# A minibinder on the strand edge of a ComEC/Rec2 protein

The binder covers an exposed strand of a ComEC/Rec2 family competence protein from Lactobacillaceae, along with the hydrophobic surface and loops beside it. Nothing here is measured in a lab: every structure and every effect on binding is computed.

Target sequence: MKVVHPFTPGLGGNEDSMVLTGQYGGLQFMFTGDLGQDGEKKIIAHYPQLRTDVLKLGHHGSKTSSAPEFIQALQPKVGIISAGRHNRYGHPNQETLATLEQQHVPYFNTQTNGMIRYRFRAHHPGYWETVMKEDAT

Starting binder, 63 residues: MEYEIYIADDDGKTYVAIRQKVNGKYIIIELARIDENGVTEYPDLEDDDDFETQEELIALYNR

Co-folded model of the target and the binder:
Amino acid sequence: MKVVHPFTPGLGGNEDSMVLTGQYGGLQFMFTGDLGQDGEKKIIAHYPQLRTDVLKLGHHGSKTSSAPEFIQALQPKVGIISAGRHNRYGHPNQETLATLEQQHVPYFNTQTNGMIRYRFRAHHPGYWETVMKEDAT
Amino acid sequence: MEYEIYIADDDGKTYVAIRQKVNGKYIIIELARIDENGVTEYPDLEDDDDFETQEELIALYNR
């Protein structure tokens, strides 16, 4: 199995370069940048069979991203929020977290969990760890 | 073969590192940094590159 990406941009409109995919340890990873909810809806309309195992949420978990329809269509097993400790925009927004929780998508947040690690053997499912102690939630 | 994928955030960028464990020693096989626009950079790798902390990981991208 090939461990290394590539990211393939260009799904449509102004958001073409903001959706990147790769496969690692038998899981499909999907990274979205500052892709907004309108772009997300266009993606699932163009690719109705698109699924992912791991979704890095758009725009640091901003409420302008992560449309409920997008999350529901992709059916991710795990969400990843990439947000810094110095983030002054209040990301992730509560609306984003509510969407994940309502759809029963477990998630890691780099702001609270620190560096996130996925360990695996080739062709075998792996497991997740965090580098910092996780607060109880 | 054993692999590890690390995902970290610093200053609005997402850092992804993949390393392989061979005979008790880690070898980094991929470094990628992704900004808020989805633009991806793949820094060059050196044979003795490694990291233990998030700060050390991020430093590999800025040398």
């Amino acid at each position: 199995m090939k461990v290394v990406h590539p990211f393939t941009p260009g799904l449509g409109g102004n958001e073409d370069s903001m959706v990147l995919t790769g496969q690692y340890g038998g899981l499909q990873f999907m990274f979205t940048g500052d892709l907004g909810q309108d772009g997300e809806k266009k993606i699932i309309a163009h690719y109705p069979q698109l699924r992912t195992d791991v979704l890095k949420l758009g725009h640091h978990g901003s409420k302008t991203s992560s449309a409920p329809e997008f999350i529901q269509a992709l059916q991710p097993k795990v969400g990843i929020i990439s947000a810094g400790r110095h983030n002054r925009y209040g990301h992730p927004n509560q609306e984003t977290l509510a969407t994940l929780e309502q759809q029963h998508v477990p998630y890691f947040n780099t702001q609270t969990n620190g560096m996130i690690r996925y360990r695996f053997r080739a062709h075998h499912p792996g497991y997740w760890e965090t580098v910092m102690k996780e607060d109880a939630t | 073969m054993e692999y590890e994928i690390y995902i970290a955030d610093d200053d609005g960028k997402t850092y992804v590192a993949i390393r392989q464990k061979v005979n008790g020693k880690y070898i980094i096989i991929e470094l990628a940094r992704i900004d808020e626009n989805g633009v991806t950079e793949y820094p060059d790798l050196e044979d003795d590159d490694d990291f233990e902390t998030q700060e050390e990981l991020i430093a590999l991208y800025n040398r």

The binder's first strand pairs with the target's, backbone to backbone: binder Y3, I5 and I7 hydrogen-bond to target F120, Y118 and I116. Each candidate makes one or more swaps in the parent, the best design so far, and is compared with it.

## The paired strand

Candidate 1. With Y6Q, I7M and Y42N, the binder is predicted to hold the target less firmly. Q6 keeps the tyrosine's contacts with target M115 and R117, and loop position 42 stays off the interface. M7 adds target F31, I116 and W128 to the isoleucine's contact with I80. These contacts do not explain the loss, and the parent stays.

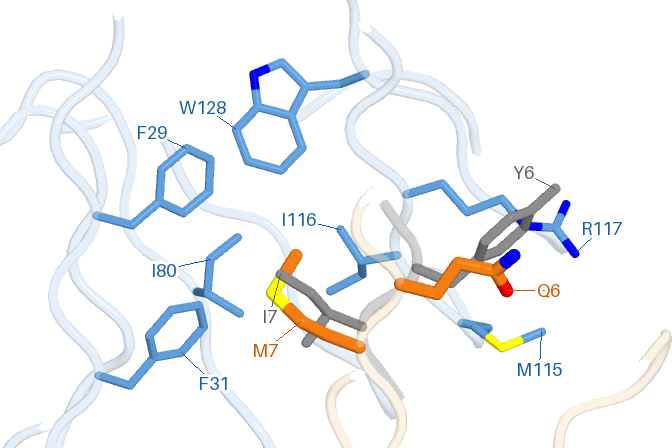
I7M and Y6Q near target F31, I80, M115 and R117, with old side chains gray, new ones orange and target residues blue. Only one of the repeated predictions is pictured each time, with dashes for its possible hydrogen bonds; the description keeps to bonds found in a majority of the models.

Candidate 2. It would seem that I7M with A8E leaves predicted affinity lower. M7 again reaches target F31, I116 and W128, but leaves I80. E8 touches target M115 as alanine does, placing a charge against a nonpolar side chain, and binder Y6 loses its hydrogen bond to target R117. Either swap could be responsible, and neither is kept.

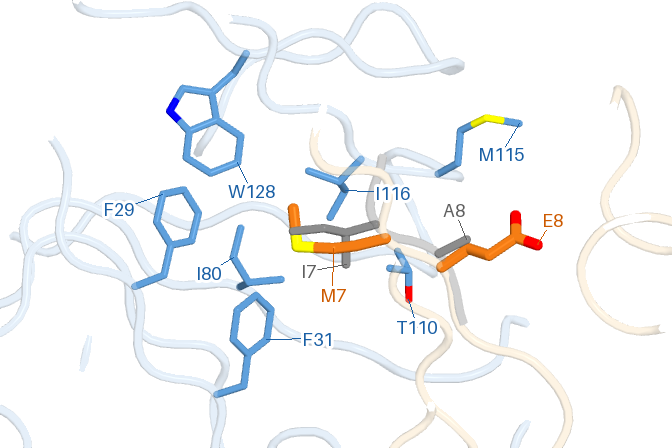
I7M and A8E near target F31, I80, M115 and W128.

Candidate 3. The I5K variant is expected to lose a great deal of affinity. Binder I5 nestles among target Y24, F29, Y118 and F120, midway along the paired strand. With lysine, the complex cannot be placed reliably. Burying a charge among these rings is probably too costly, so I5 stays.

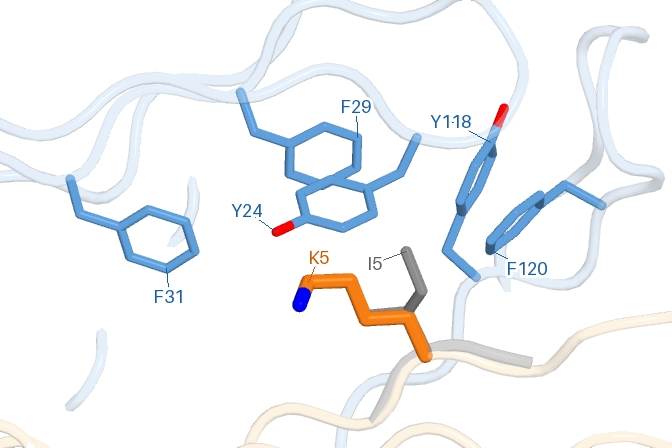
I5K among target Y24, F29, Y118 and F120.

Candidate 4. Where I5D and Q54A are made, modelled affinity falls steeply. Again no dependable arrangement emerges. Binder Q54 rests against target M115 from the helix in the parent, so its loss may contribute. Given the lysine result, the likelier cause is another charge in the aromatic cluster. Both swaps are dropped.

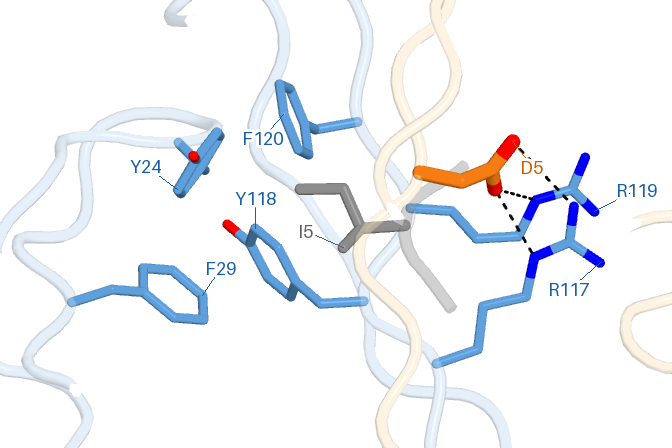
I5D near target Y24, F29, Y118 and F120.

Candidate 5. As long as E4P, I5Y and E30Q are included, the binder is predicted to underperform the parent by a wide margin. Its placement is too uncertain to give contacts. Proline cannot keep E4's salt bridge to target R119 and tends to distort strands, while tyrosine brings bulk and a hydroxyl to I5's nonpolar site. Binder E30, on the third strand, has no lasting contact to lose. The causes cannot be separated, and the parent stands.

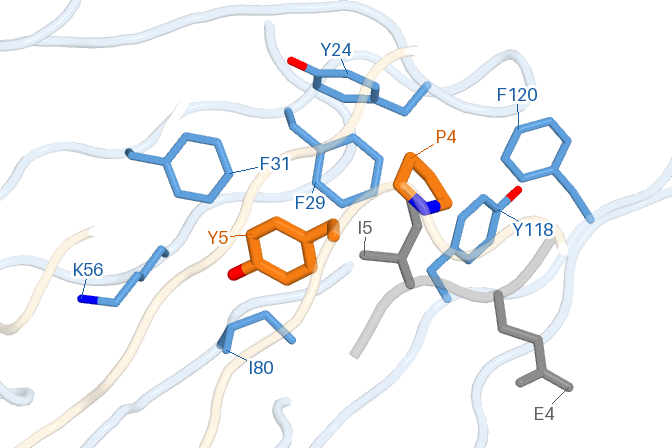
I5Y and E4P near target Y24, F29, Y118 and F120.

## The target's arginines and the binder's sheet

Candidate 6. Computed for E4D: tighter binding to the target. Binder E4 lies against target R117 and R119 and forms a salt bridge with R119. The shorter aspartate bridges to R117 instead, while still touching R119. The gain comes even though binder Y6 loses its hydrogen bond to R117 and binder K21 approaches the like-charged R119. The new pairing may simply be better placed. This becomes the parent.

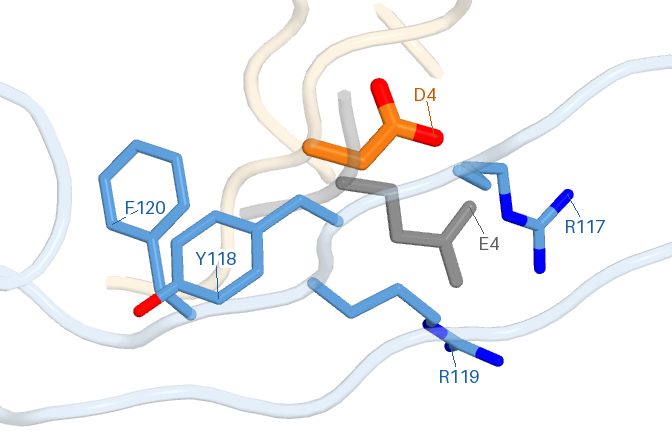
E4D beside target R117 and R119.

Candidate 7. With D4E and N37S, the modelled binder holds the target less firmly. The restored glutamate returns to target R119 and gives up the bridge to R117. In a binder loop, N37 only grazes target M18 and D34, and serine makes no lasting contact. The result fits a preference for pairing with R117, though two things change. D4 stays.

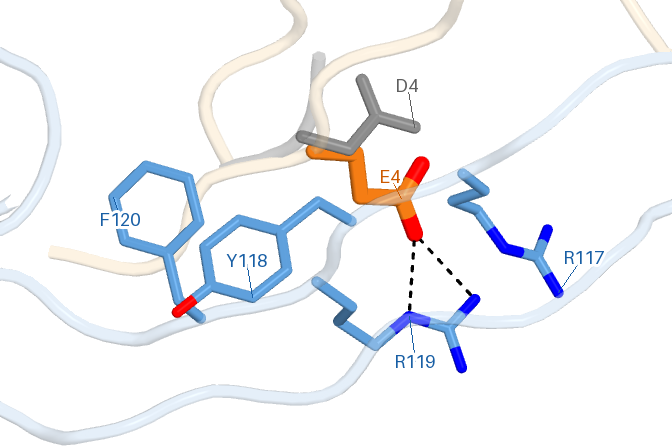
D4E beside target R117 and R119.

Candidate 8. It would seem that V16M, I34R and Y42H together leave predicted affinity much lower. On the second strand, V16 meets target F7 and F31, whereas methionine trades F7 for target M1. On the third, I34 only skims target F31 and G33, and arginine hydrogen-bonds to the backbone of target M18. H42 loses the tyrosine's contact with target P9. Disturbed nonpolar packing plausibly outweighs the new bond, and all three are discarded.

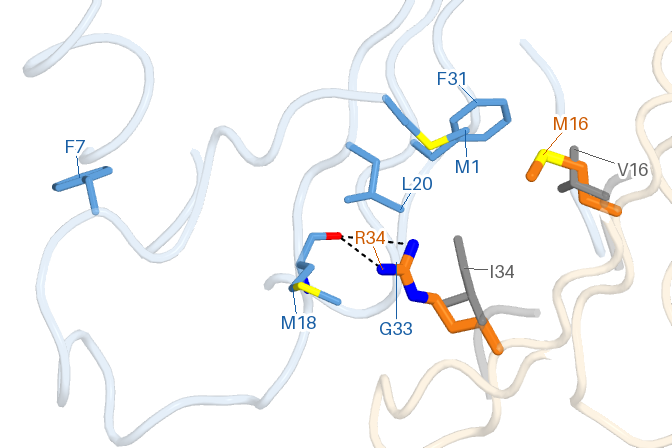
I34R and V16M near target M1, F7, M18 and F31.

Candidate 9. The variant with D4E, I29Y and E30L is expected to keep about the parent's affinity. This time E4 bridges to both target R117 and R119, which suggests that reaching R117 matters more than which acid does it. Binder position 29 stays clear of the target. L30 gives up the glutamate's contacts with target P6 and F7 and only brushes L20. The parent is unchanged.

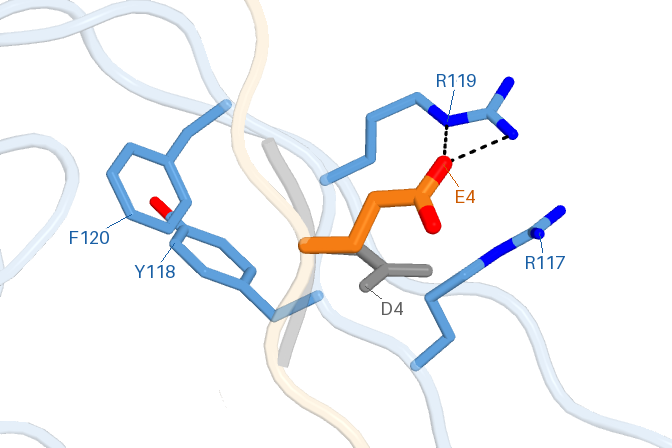
D4E with target R117 and R119.

## Along the first strand

Candidate 10. Where E2D and A8V are made, predicted affinity is roughly preserved. Binder position 2 loses its salt bridge to target R121 and gains a backbone hydrogen bond to F120. V8 leans on target M115, which alanine hardly reaches. Either these changes offset each other or neither matters much. They are not carried forward.

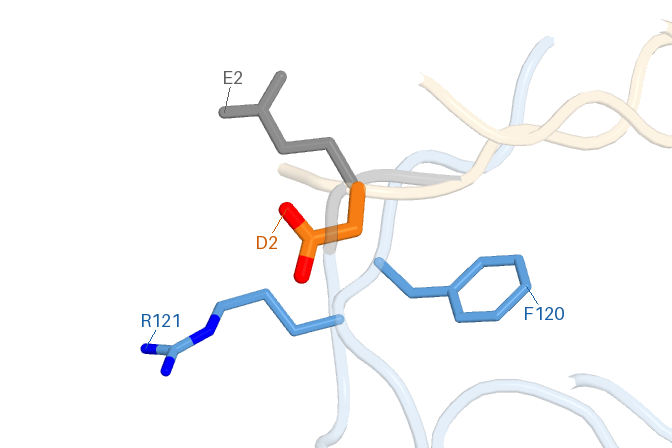
E2D beside target F120 and R121.

Candidate 11. As long as E2G, A8S and K13W are included, the binder is expected to fall short of the parent. Glycine loses the bridge to target R121, and S8 touches target M115. On the second strand, W13 only grazes target S82, as lysine does. Binder D4 also shifts its bridge from target R117 to R119. That shift, or glycine loosening the strand, could explain the decline. The parent stays.

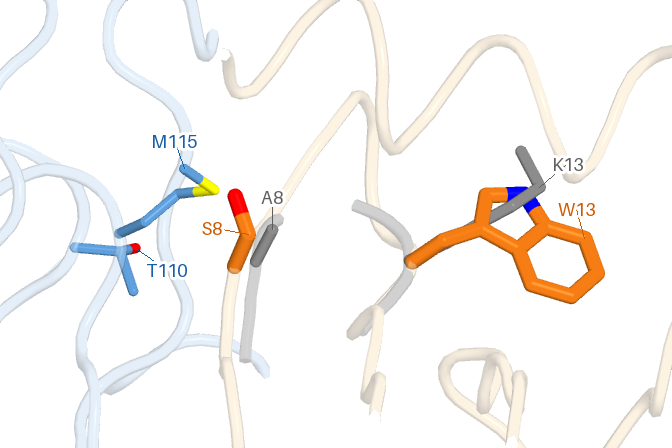
A8S and K13W, with target T110 and M115.

Candidate 12. Computed for I7L: weaker binding to the target. In this parent, binder I7 contacts target F31, I80 and I116. Leucine keeps the backbone bond to I116, but its side chain meets only I80. Both methionine candidates also fare worse, so hydrophobicity alone seems insufficient. Isoleucine branches next to the backbone, which suits a strand and perhaps this pocket. It is retained.

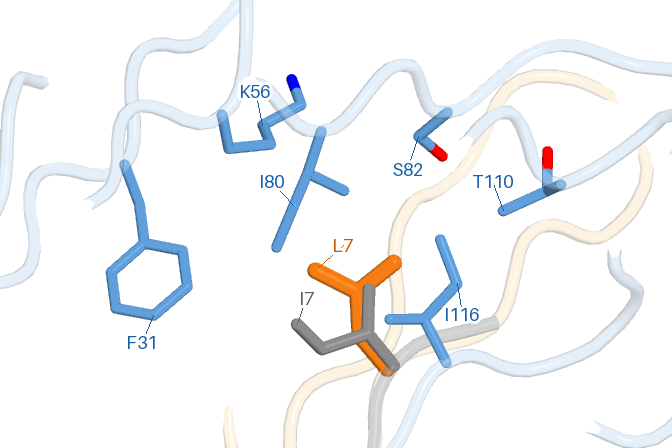
I7L near target F31, I80 and I116.

## The face of the sheet

Candidate 13. With Y6A and I18L, the binder is predicted to hold the target more firmly. A6 still touches target M115 but no longer R117. On the second strand, L18 keeps the isoleucine's contacts with target F7 and Y24 and adds V4 and F120. Binder I34 and V39 also settle against target F31 and L20, respectively. Fuller nonpolar packing is a plausible cause, though neither swap is tested alone. Both enter the parent.

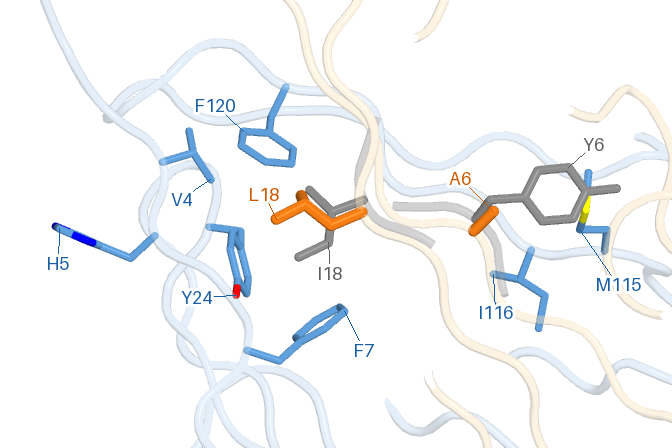
I18L and Y6A near target V4, F7, Y24, M115 and F120.

Candidate 14. It would seem that A32Y, E36V and L57M together leave modelled affinity higher. On the third strand, A32 scarcely reaches target L20, while tyrosine lies against both L20 and F7. In the following loop, E36 sits close to the like-charged target D34, and valine keeps the contact without the repulsion. Helix position 57 only brushes target M115 either way. The added ring and the removed charge are both credible contributors, and all three swaps carry forward.

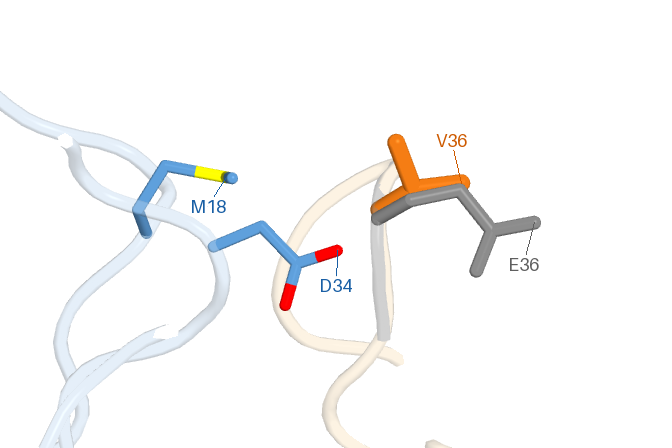
E36V beside target M18 and D34.

## The loop before the helix and the strand tip

Candidate 15. The F51M variant is predicted to lose affinity. From its loop, binder F51 rests on target M115, and methionine makes no lasting contact. Contacts shift elsewhere too, with binder I5 leaving target F7 and binder D9 leaving target T110. The rigid ring may help seat the binder, and it stays.

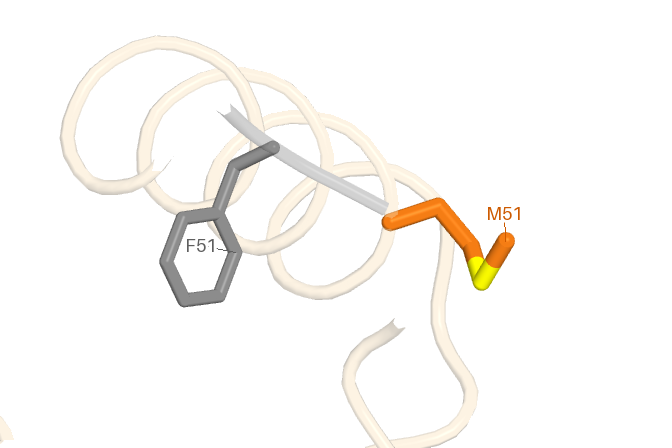
F51M with the old binder laid onto the new pose, where no target residue is close enough to be drawn.

Candidate 16. Where Y3M and F51I are made, computed affinity slips. M3 keeps the tyrosine's backbone bond and side-chain contact with target F120 but loses target V4. I51, like methionine, fails to stay on target M115, and binder I5, V16 and L18 all leave target F7. Losing F51 could be enough, so the cost of Y3M is unclear. Neither is kept.

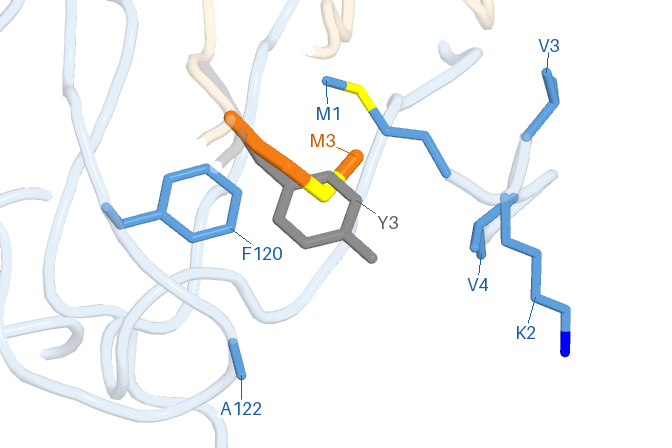
Y3M near target V4 and F120.

## The whole interface

The best design is candidate 14, which carries E4D, Y6A, I18L, A32Y, E36V and L57M. It is predicted to bind far better than the starting binder, and its interface is modelled with confidence.

Final binder: MEYDIAIADDDGKTYVALRQKVNGKYIIIELYRIDVNGVTEYPDLEDDDDFETQEEMIALYNR

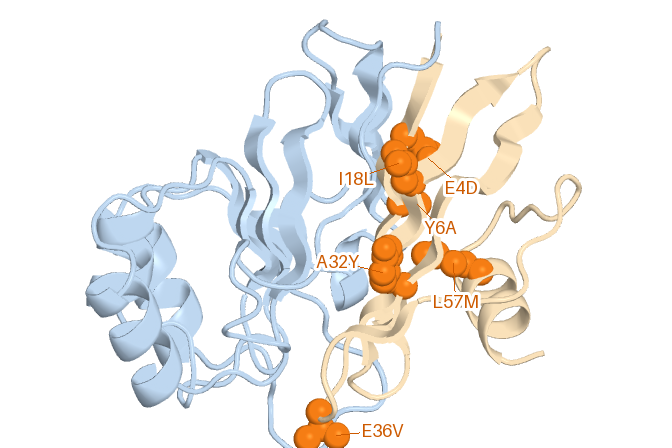
The final complex, with the target pale blue, the binder pale orange and side chains that differ from the start as orange spheres.

The predictions favor a strand that pairs with target I116, Y118 and F120 through binder positions 7, 5 and 3. They favor isoleucine at 5 and 7, and an acid at 4 that reaches target R117, as aspartate does. Behind that strand, binder V16, L18, Y32 and I34 cover the nonpolar patch of target F7, L20, Y24 and F31, while binder F51 rests on target M115. A small residue at 6 and an uncharged one at 36 both come with gains, though only alongside other swaps. Binder D9 and T14 hydrogen-bond to target S82 but are never varied.

The clearest thing to avoid is a charge at binder position 5. The predictions also disfavor leucine at 7, losing the ring at 51 and, less certainly, methionine at 7, long side chains at 16 and 34, or an acid facing target D34.